Researcher: A serine at the start of a helix, beside a hydrophobic patch, marks this site on a carrier domain-containing protein from Streptomyces.

The target sequence is: MEPNEVSTESTESPESTHDEQMAGRLASATPEEREDLLRDLVLRRSREILERPELDEDGNFLENGLSSLNALQLSKTLMGDTGVEAPLVAIVEHPTPTLLGKYLAEAYEVEAE

The starting minibinder, 85 residues long, is: SLDRSEYFRRRQEIFRRLFRVFQNGEIDEEAVRRLERDFEDFAREGYPLFPDADEDDEDYELWRFLIPQIRRMIDVLRRRLRRAR

Structure prediction before any mutation:
């Protein structure tokens, strides 16, 4: 369709571009699409931060190496990606990508008010 | 100056215990009280390990930032205990 806007997915830092892309995608998504996007986002970020590419969407963060340090990193990264509050307590209460993605989707709806 | 690596191991131990208490559907009051006591000791013992740390010390920033977050988690658990009663 428009191959030109993807001239080359650069090897530049993915973090420098993800905020704009994710924010726009979340804003234009339906509630169901938003939950899926957020679950997939959490899964991708968790795999990166925990260094566990085998983590699946129902994998428990603690069982997959979550520490206080990388939990804080995950918290900061998700807040930057989504604009939604994701403190450590939210991560602990929703300890899988599926659960945390659902929390973020619900929180996104509330904060949009 | 004390052994920071041992302190960081204790930090992870407390975090892991706290995480597991949150995952349980049934909140054990004795487990929460013991965890709170161990956290208070941990927080108190860590303060002297960073007496000369400045804001550029990454370990100091993490310690300083994590303490209130962990305390908030414990406060949530305590509120849940009151509601369960």
């Amino acid at each position: 369709m428009e191959p030109n806007e993807v001239s080359t997915e650069s090897t530049e830092s993915p973090e420098s571009t993800h905020d704009e892309q994710m924010a726009g995608r979340l804003a234009s998504a339906t509630p169901e699409e938003r939950e899926d996007l957020l679950r997939d986002l959490v899964l991708r970020r968790s795999r990166e931060i925990l260094e566990r590419p085998e983590l699946d969407e129902d994998g428990n963060f603690l069982e997959n190496g979550l520490s206080s340090l990388n939990a804080l990193q995950l918290s900061k990264t998700l807040m930057g990606d989504t604009g939604v509050e994701a403190p450590l307590v939210a991560i602990v209460e929703h300890p899988t990508p599926t659960l945390l993605g659902k929390y973020l989707a619900e929180a996104y709806e509330v904060e949009a008010e | 100056s004390l052994d920071r690596s041992e302190y960081f191991r204790r930090r992870q131990e407390i975090f892991r215990r706290l995480f597991r208490v949150f995952q349980n559907g049934e909140i054990d009051e004795e487990a929460v009280r013991r965890l709170e006591r161990d956290f208070e000791d941990f927080a108190r013992e860590g303060y002297p390990l960073f007496p000369d740390a400045d804001e550029d010390d990454e370990d100091y920033e993490l310690w300083r930032f994590l303490i209130p977050q962990i305390r908030r988690m414990i406060d949530v658990l305590r509120r849940r205990l009151r509601r369960a009663r």

How do they meet?

Modeller: Every structure and binding effect here is inferred by computation, not observed. Binder helix 1 hydrogen-bonds to that serine, target S68, and lays F15, F19 and F22 across the patch. Helix 3 runs from target L69 to E93. Each candidate is compared with the template, the best design so far.

Researcher: I'm deciding whether to order F19A+R80L. Does it bind better or worse than the starting design?

Modeller: Neither; predicted binding is about the same, so the template stays. In helix 1, A19 keeps target L62 and V92 but loses L66 and P95. In helix 3, L80 gives up the salt bridge to target E93. The contacts don't explain why these losses are tolerated.

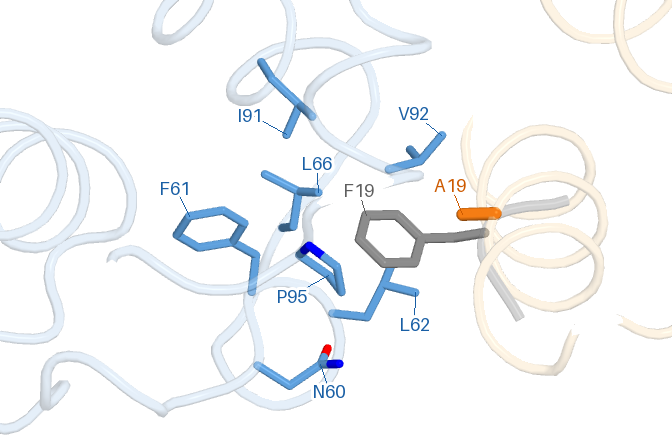
F19A near target L62, L66, V92 and P95, with the old side chain gray, the new one orange and target residues blue. In every panel, a dashed line is a polar contact in that particular model; the text goes by what most predictions agree on, which may be fewer bonds.

Researcher: Does F15Q+F22L make this a better binder?

Modeller: No, a far worse one in the predictions. Binder F15 lies against target L66, S67, S68 and A71, and F22 against V89, V92 and E93. With both rings replaced, the binder cannot be placed reliably. Lost hydrophobic packing is a likely cause, though the mutations can't be judged separately.

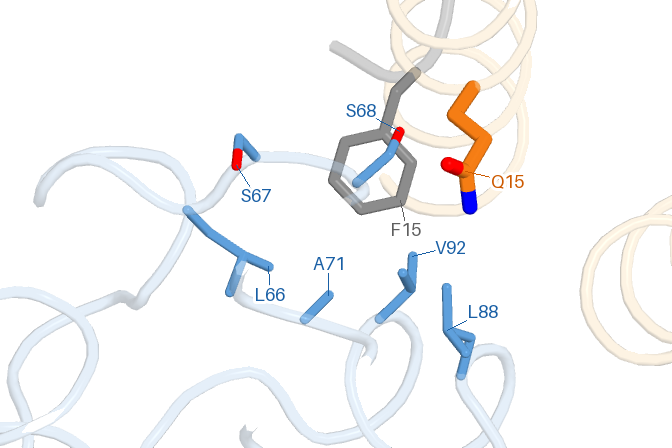
F15Q beside target L66, S67, S68 and A71.

Researcher: Is binding preserved, improved or reduced following F15M+F19M?

Modeller: Greatly reduced, as modelled, and no dependable bound arrangement emerges. The original rings both meet target L66 and together reach from S68 to P95. Methionine is nonpolar but flexible, so hydrophobicity alone seems insufficient for this pair.

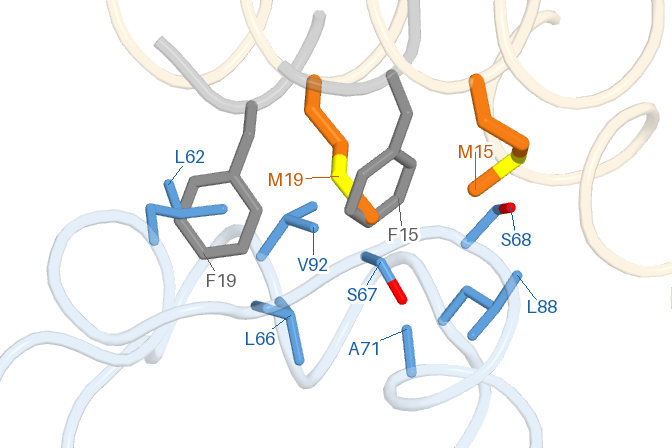
F15M+F19M among target L62, L66, S68 and V92.

Researcher: Does L66M+R72V outperform the template?

Modeller: Yes, it is predicted to, and it becomes the template. In helix 3, M66 keeps the leucine's contacts with target S68 and L72, while V72 meets target V89 where the arginine met P87. Binder R11 gains packing against target S68, and binder R80 loses packing against E93. Valine may suit this nonpolar surface, but either mutation could be responsible.

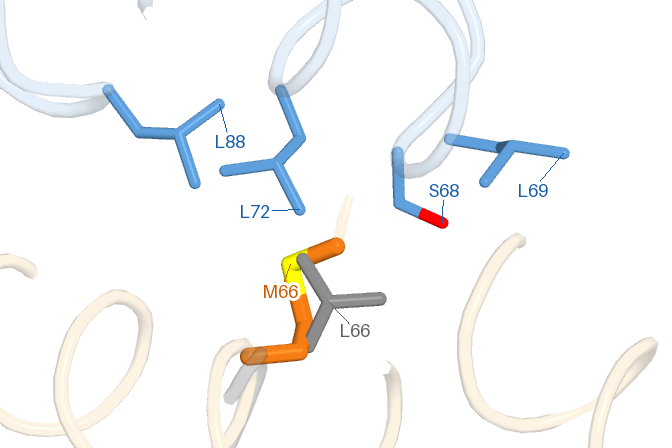
Binder L66M beside target S68, L69, L72 and L88.

Researcher: True or false: F22L alone would outperform the template.

Modeller: False; it is expected to underperform. The binder's ring spans target V89, V92 and E93, whereas leucine reaches only V92. Binder Q23 picks up target P95, apparently too little to replace the broad aromatic face.

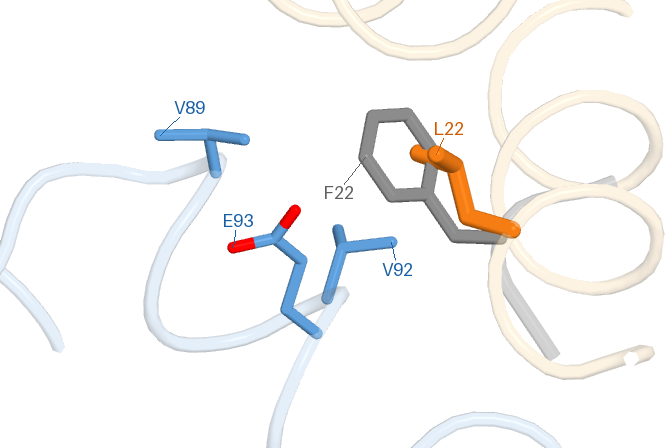
F22L facing target V89, V92 and E93.

Researcher: Would V76T bind better or worse?

Modeller: Better; computed binding improves, and T76 is carried forward. This helix 3 valine only grazes target V89 and E93, while threonine settles against V89. A similarly sized but more polar side chain may suit a spot bordering a glutamate, though no new hydrogen bond appears.

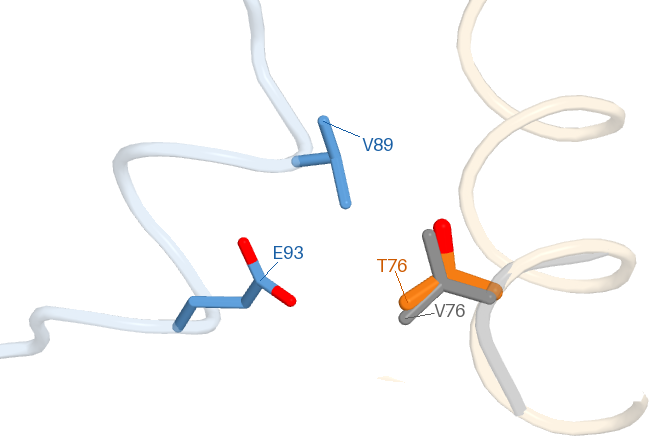
V76T near target V89 and E93, with the old binder laid onto the new pose.

Researcher: Does F15L make it a better binder?

Modeller: No, it is predicted to be far worse. In this template, F15 touches target L66, S67, S68, A71 and V92, and with leucine the binder's placement becomes uncertain. The smaller, branched side chain probably cannot fill the ring's space.

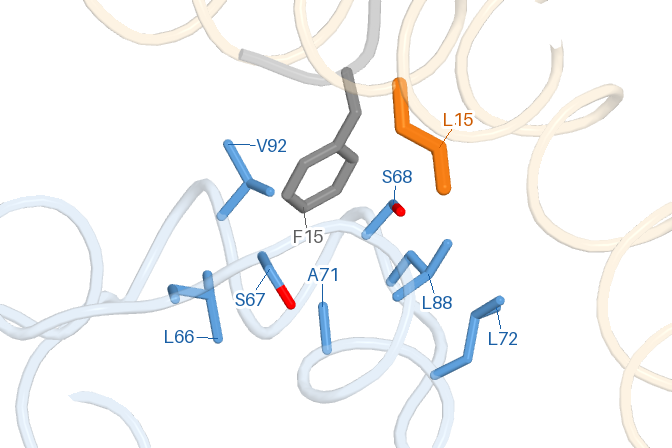
F15L among target L66, S68, A71 and V92.

Researcher: Does Q12E preserve, improve or reduce binding?

Modeller: It improves modelled binding and joins the template. In helix 1, E12 keeps the glutamine's hydrogen bonds to the backbone and side chain of target S68, and its packing shifts from S67 to S68. Binder F15 loses target A71. A carboxylate plausibly suits the start of a target helix, where backbone NH groups are exposed.

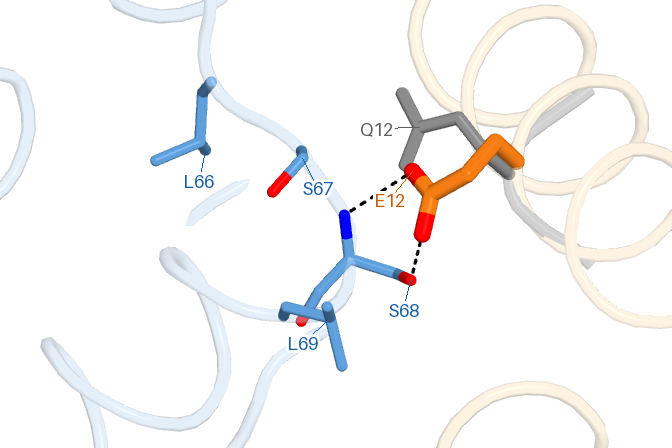
Q12E beside target L66, S67, S68 and L69.

Researcher: Does A53H outperform the template?

Modeller: No, they are expected to perform alike, so A53 stays. It sits in a binder loop, where neither alanine nor histidine makes lasting contact with the target.

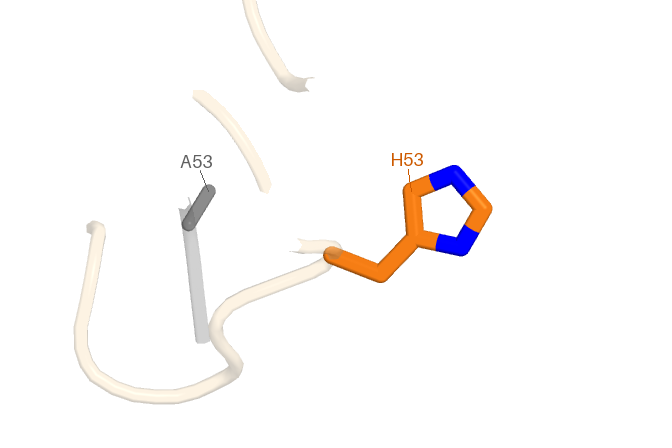
A53H, with the old binder laid onto the new pose and no target residue close enough to draw.

Researcher: True or false: E58D+L62D would beat the template.

Modeller: False; the prediction is a tie, and neither mutation is kept. Both lie in helix 3. Binder position 58 stays off the target, and D62 touches target L69 as the leucine does. Binder M66 also gains L69. Position 62 apparently need not be hydrophobic.

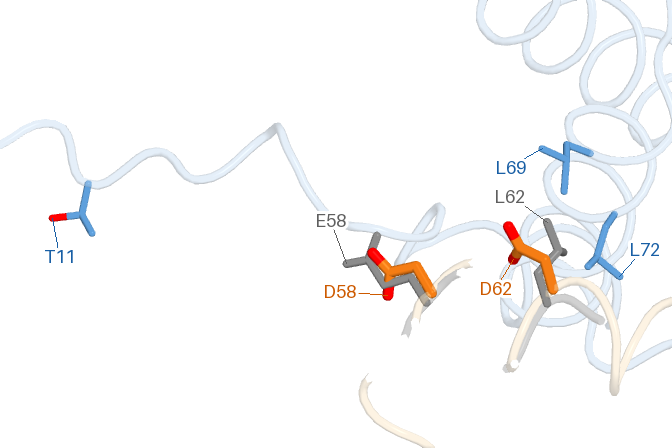
Binder E58D+L62D with target T11, L69 and L72.

Researcher: If I order R16Q+L62D, should I expect better or worse binding?

Modeller: Better, by prediction, and both mutations enter the template. In helix 1, R16 merely brushes target L62, whereas Q16 hydrogen-bonds to the backbone of target L66. Binder D62 reaches target L72 as well as L69. Elsewhere, binder E12 shifts its packing back to target S67, F15 regains target A71, and Q69 adds target P87. Since L62D ties when paired with E58D, the new backbone bond is the likelier cause, but R16Q is not isolated.

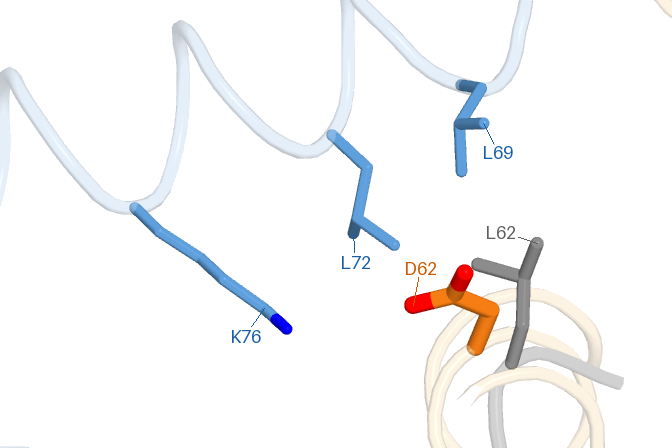
Binder L62D beside target L69, L72 and K76.

Researcher: Does F8G+R80K give a better binder?

Modeller: No, computed binding is much the same, and the template stands. Binder position 8, in helix 1, has no persistent target contact either way. K80 loses arginine's packing but keeps the salt bridge to target E93, as its charge allows. Binder E12 and M66 gain packing on target S68 and L88 respectively, while Q23 loses target P95.

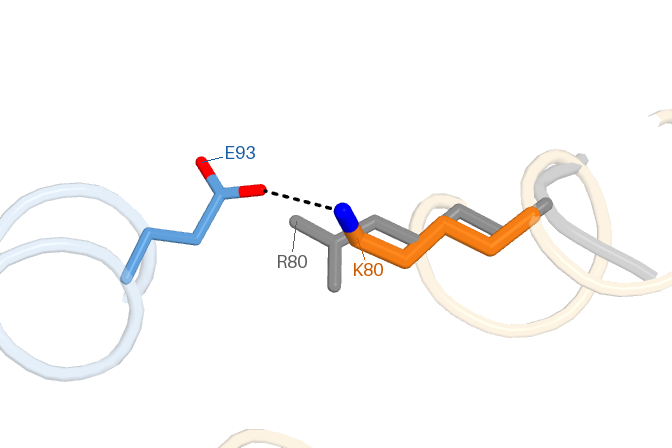
R80K beside target E93.

Researcher: Is binding preserved, improved or reduced with R20E+Q69M?

Modeller: Sharply reduced, in the predictions. In helix 3, Q69 rests on target P87 and L88 and hydrogen-bonds to the L88 backbone. Methionine touches target L72 and L88 but loses that bond. In helix 1, E20 drops a faint contact with target L62, and binder F19 loses target F61. An unpaired backbone group may be the cost, though the charge reversal could contribute.

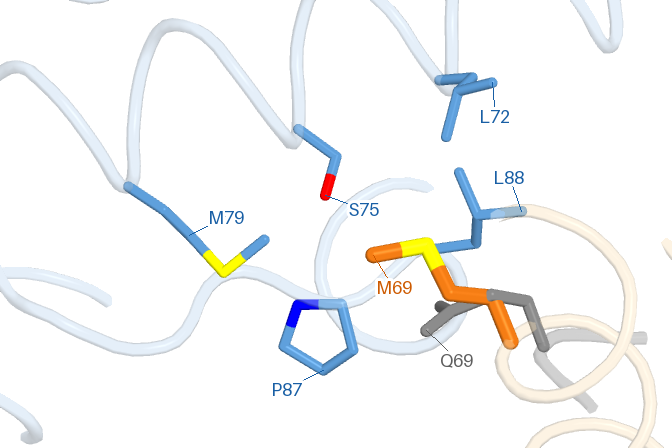
Q69M among target L72, S75, M79, P87 and L88.

Researcher: Does F19Y+F65S outperform the template?

Modeller: No, it is modelled to underperform by a wide margin. Binder F19 contacts target F61, L62, L66, V92 and P95, while tyrosine keeps only L62, perhaps because its hydroxyl fits poorly in that nonpolar hollow. In helix 3, F65 leans on target K76, whereas serine just skims L72. Binder D62 loses target L69, and M66 gains target L88. Either mutation could drive the drop.

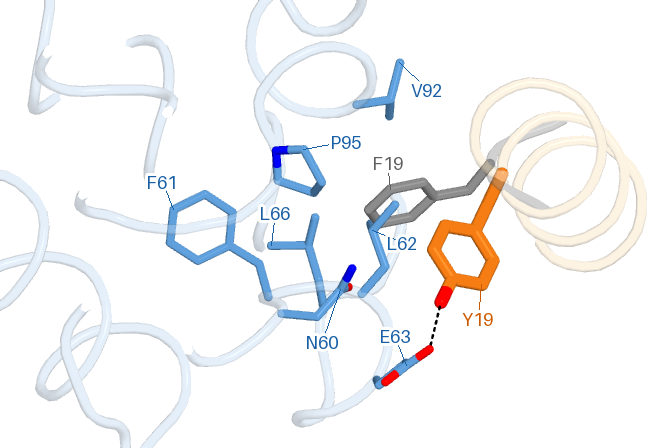
F19Y among target F61, L62, L66, V92 and P95.

Researcher: True or false: F19V would outperform the template.

Modeller: False; it is predicted to bind worse. Valine retains only target L62, and binder Q23 loses both a hydrogen bond to target N60 and its contact with P95. Size alone can't explain this, since F19A+R80L ties with the starting design. Valine's branching or the changed template may matter.

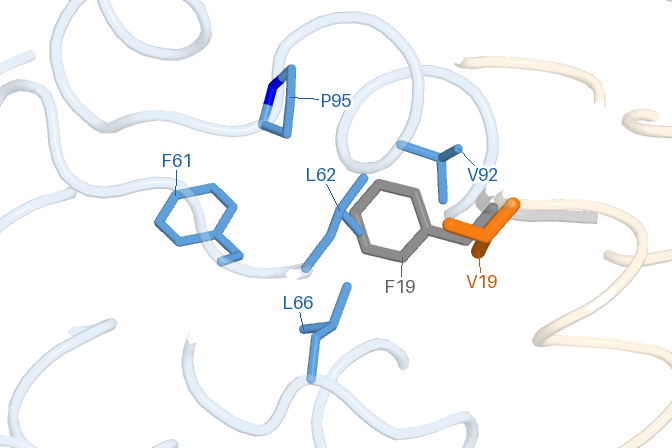
F19V near target F61, L62, L66, V92 and P95.

Researcher: On the current template, would F15L bind better or worse?

Modeller: Far worse; expected binding drops steeply. Binder F15 now touches target L66, S67, S68, A71, L88 and V92, and leucine keeps only S68. Binder F19 also loses target F61 and P95, and F22 loses target V89. New contacts from binder E12, F19 and M66 don't compensate, suggesting that this ring seats its neighbours too.

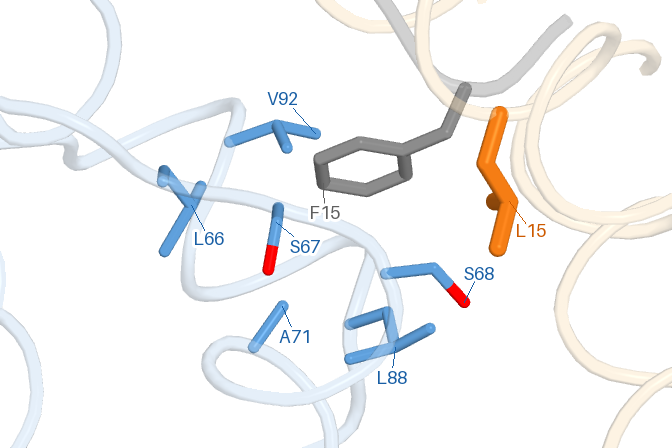
F15L surrounded by target L66, S67, S68, A71, L88 and V92.

Researcher: Does F22L make this template a better binder?

Modeller: No, a far worse one, as computed. Leucine again holds target V92 but misses V89 and E93. This time binder F15 also loses target L66, and D62 loses target L72, which may explain the larger penalty.

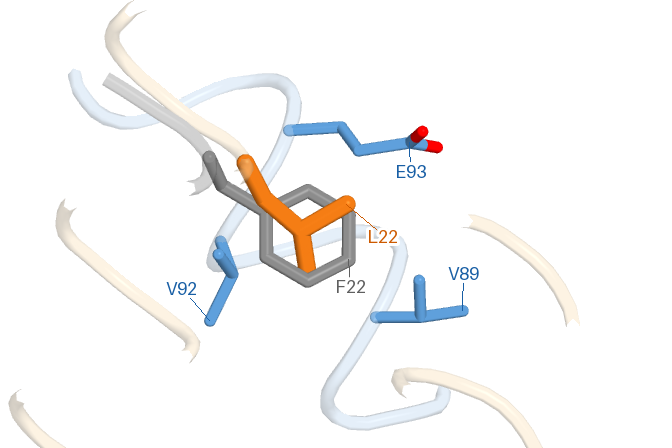
F22L beside target V89, V92 and E93.

Researcher: Which design is best overall?

Modeller: The one carrying Q12E+R16Q+L62D+L66M+R72V+V76T. It is predicted to bind far better than the start, with a confidently modelled interface.

Its sequence is: SLDRSEYFRRREEIFQRLFRVFQNGEIDEEAVRRLERDFEDFAREGYPLFPDADEDDEDYEDWRFMIPQIRVMIDTLRRRLRRAR

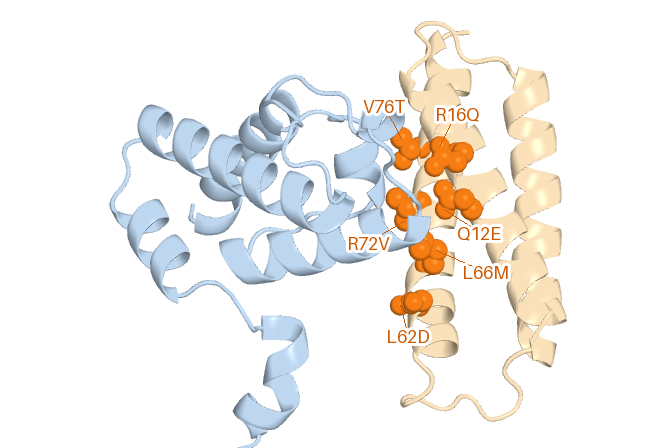
The whole final complex, with the target pale blue, the binder pale orange and side chains that differ from the start as orange spheres.

Researcher: What does this target want from a binder?

Modeller: The predictions favor phenylalanines along helix 1, especially F15 between target S68 and V92, and F22 across target V89, V92 and E93. Leucine is a poor substitute at either. Binder F19 is also the safer choice, although alanine is tolerated in one pairing. Around these rings they favor hydrogen bonds to the target backbone: binder E12 to S68 and, on evidence from paired mutations, Q16 to L66 and Q69 to L88.

Along helix 3, they favor threonine at 76 against target V89, and M66 with V72 as a pair, against target L72 and V89. Binder positions 8, 53, 58, 62 and 80 appear tolerant of the changes tried. They argue against shrinking F15 or F22 and against valine at 19. Less certainly, they discourage tyrosine at 19, serine at 65, glutamate at 20 and methionine at 69.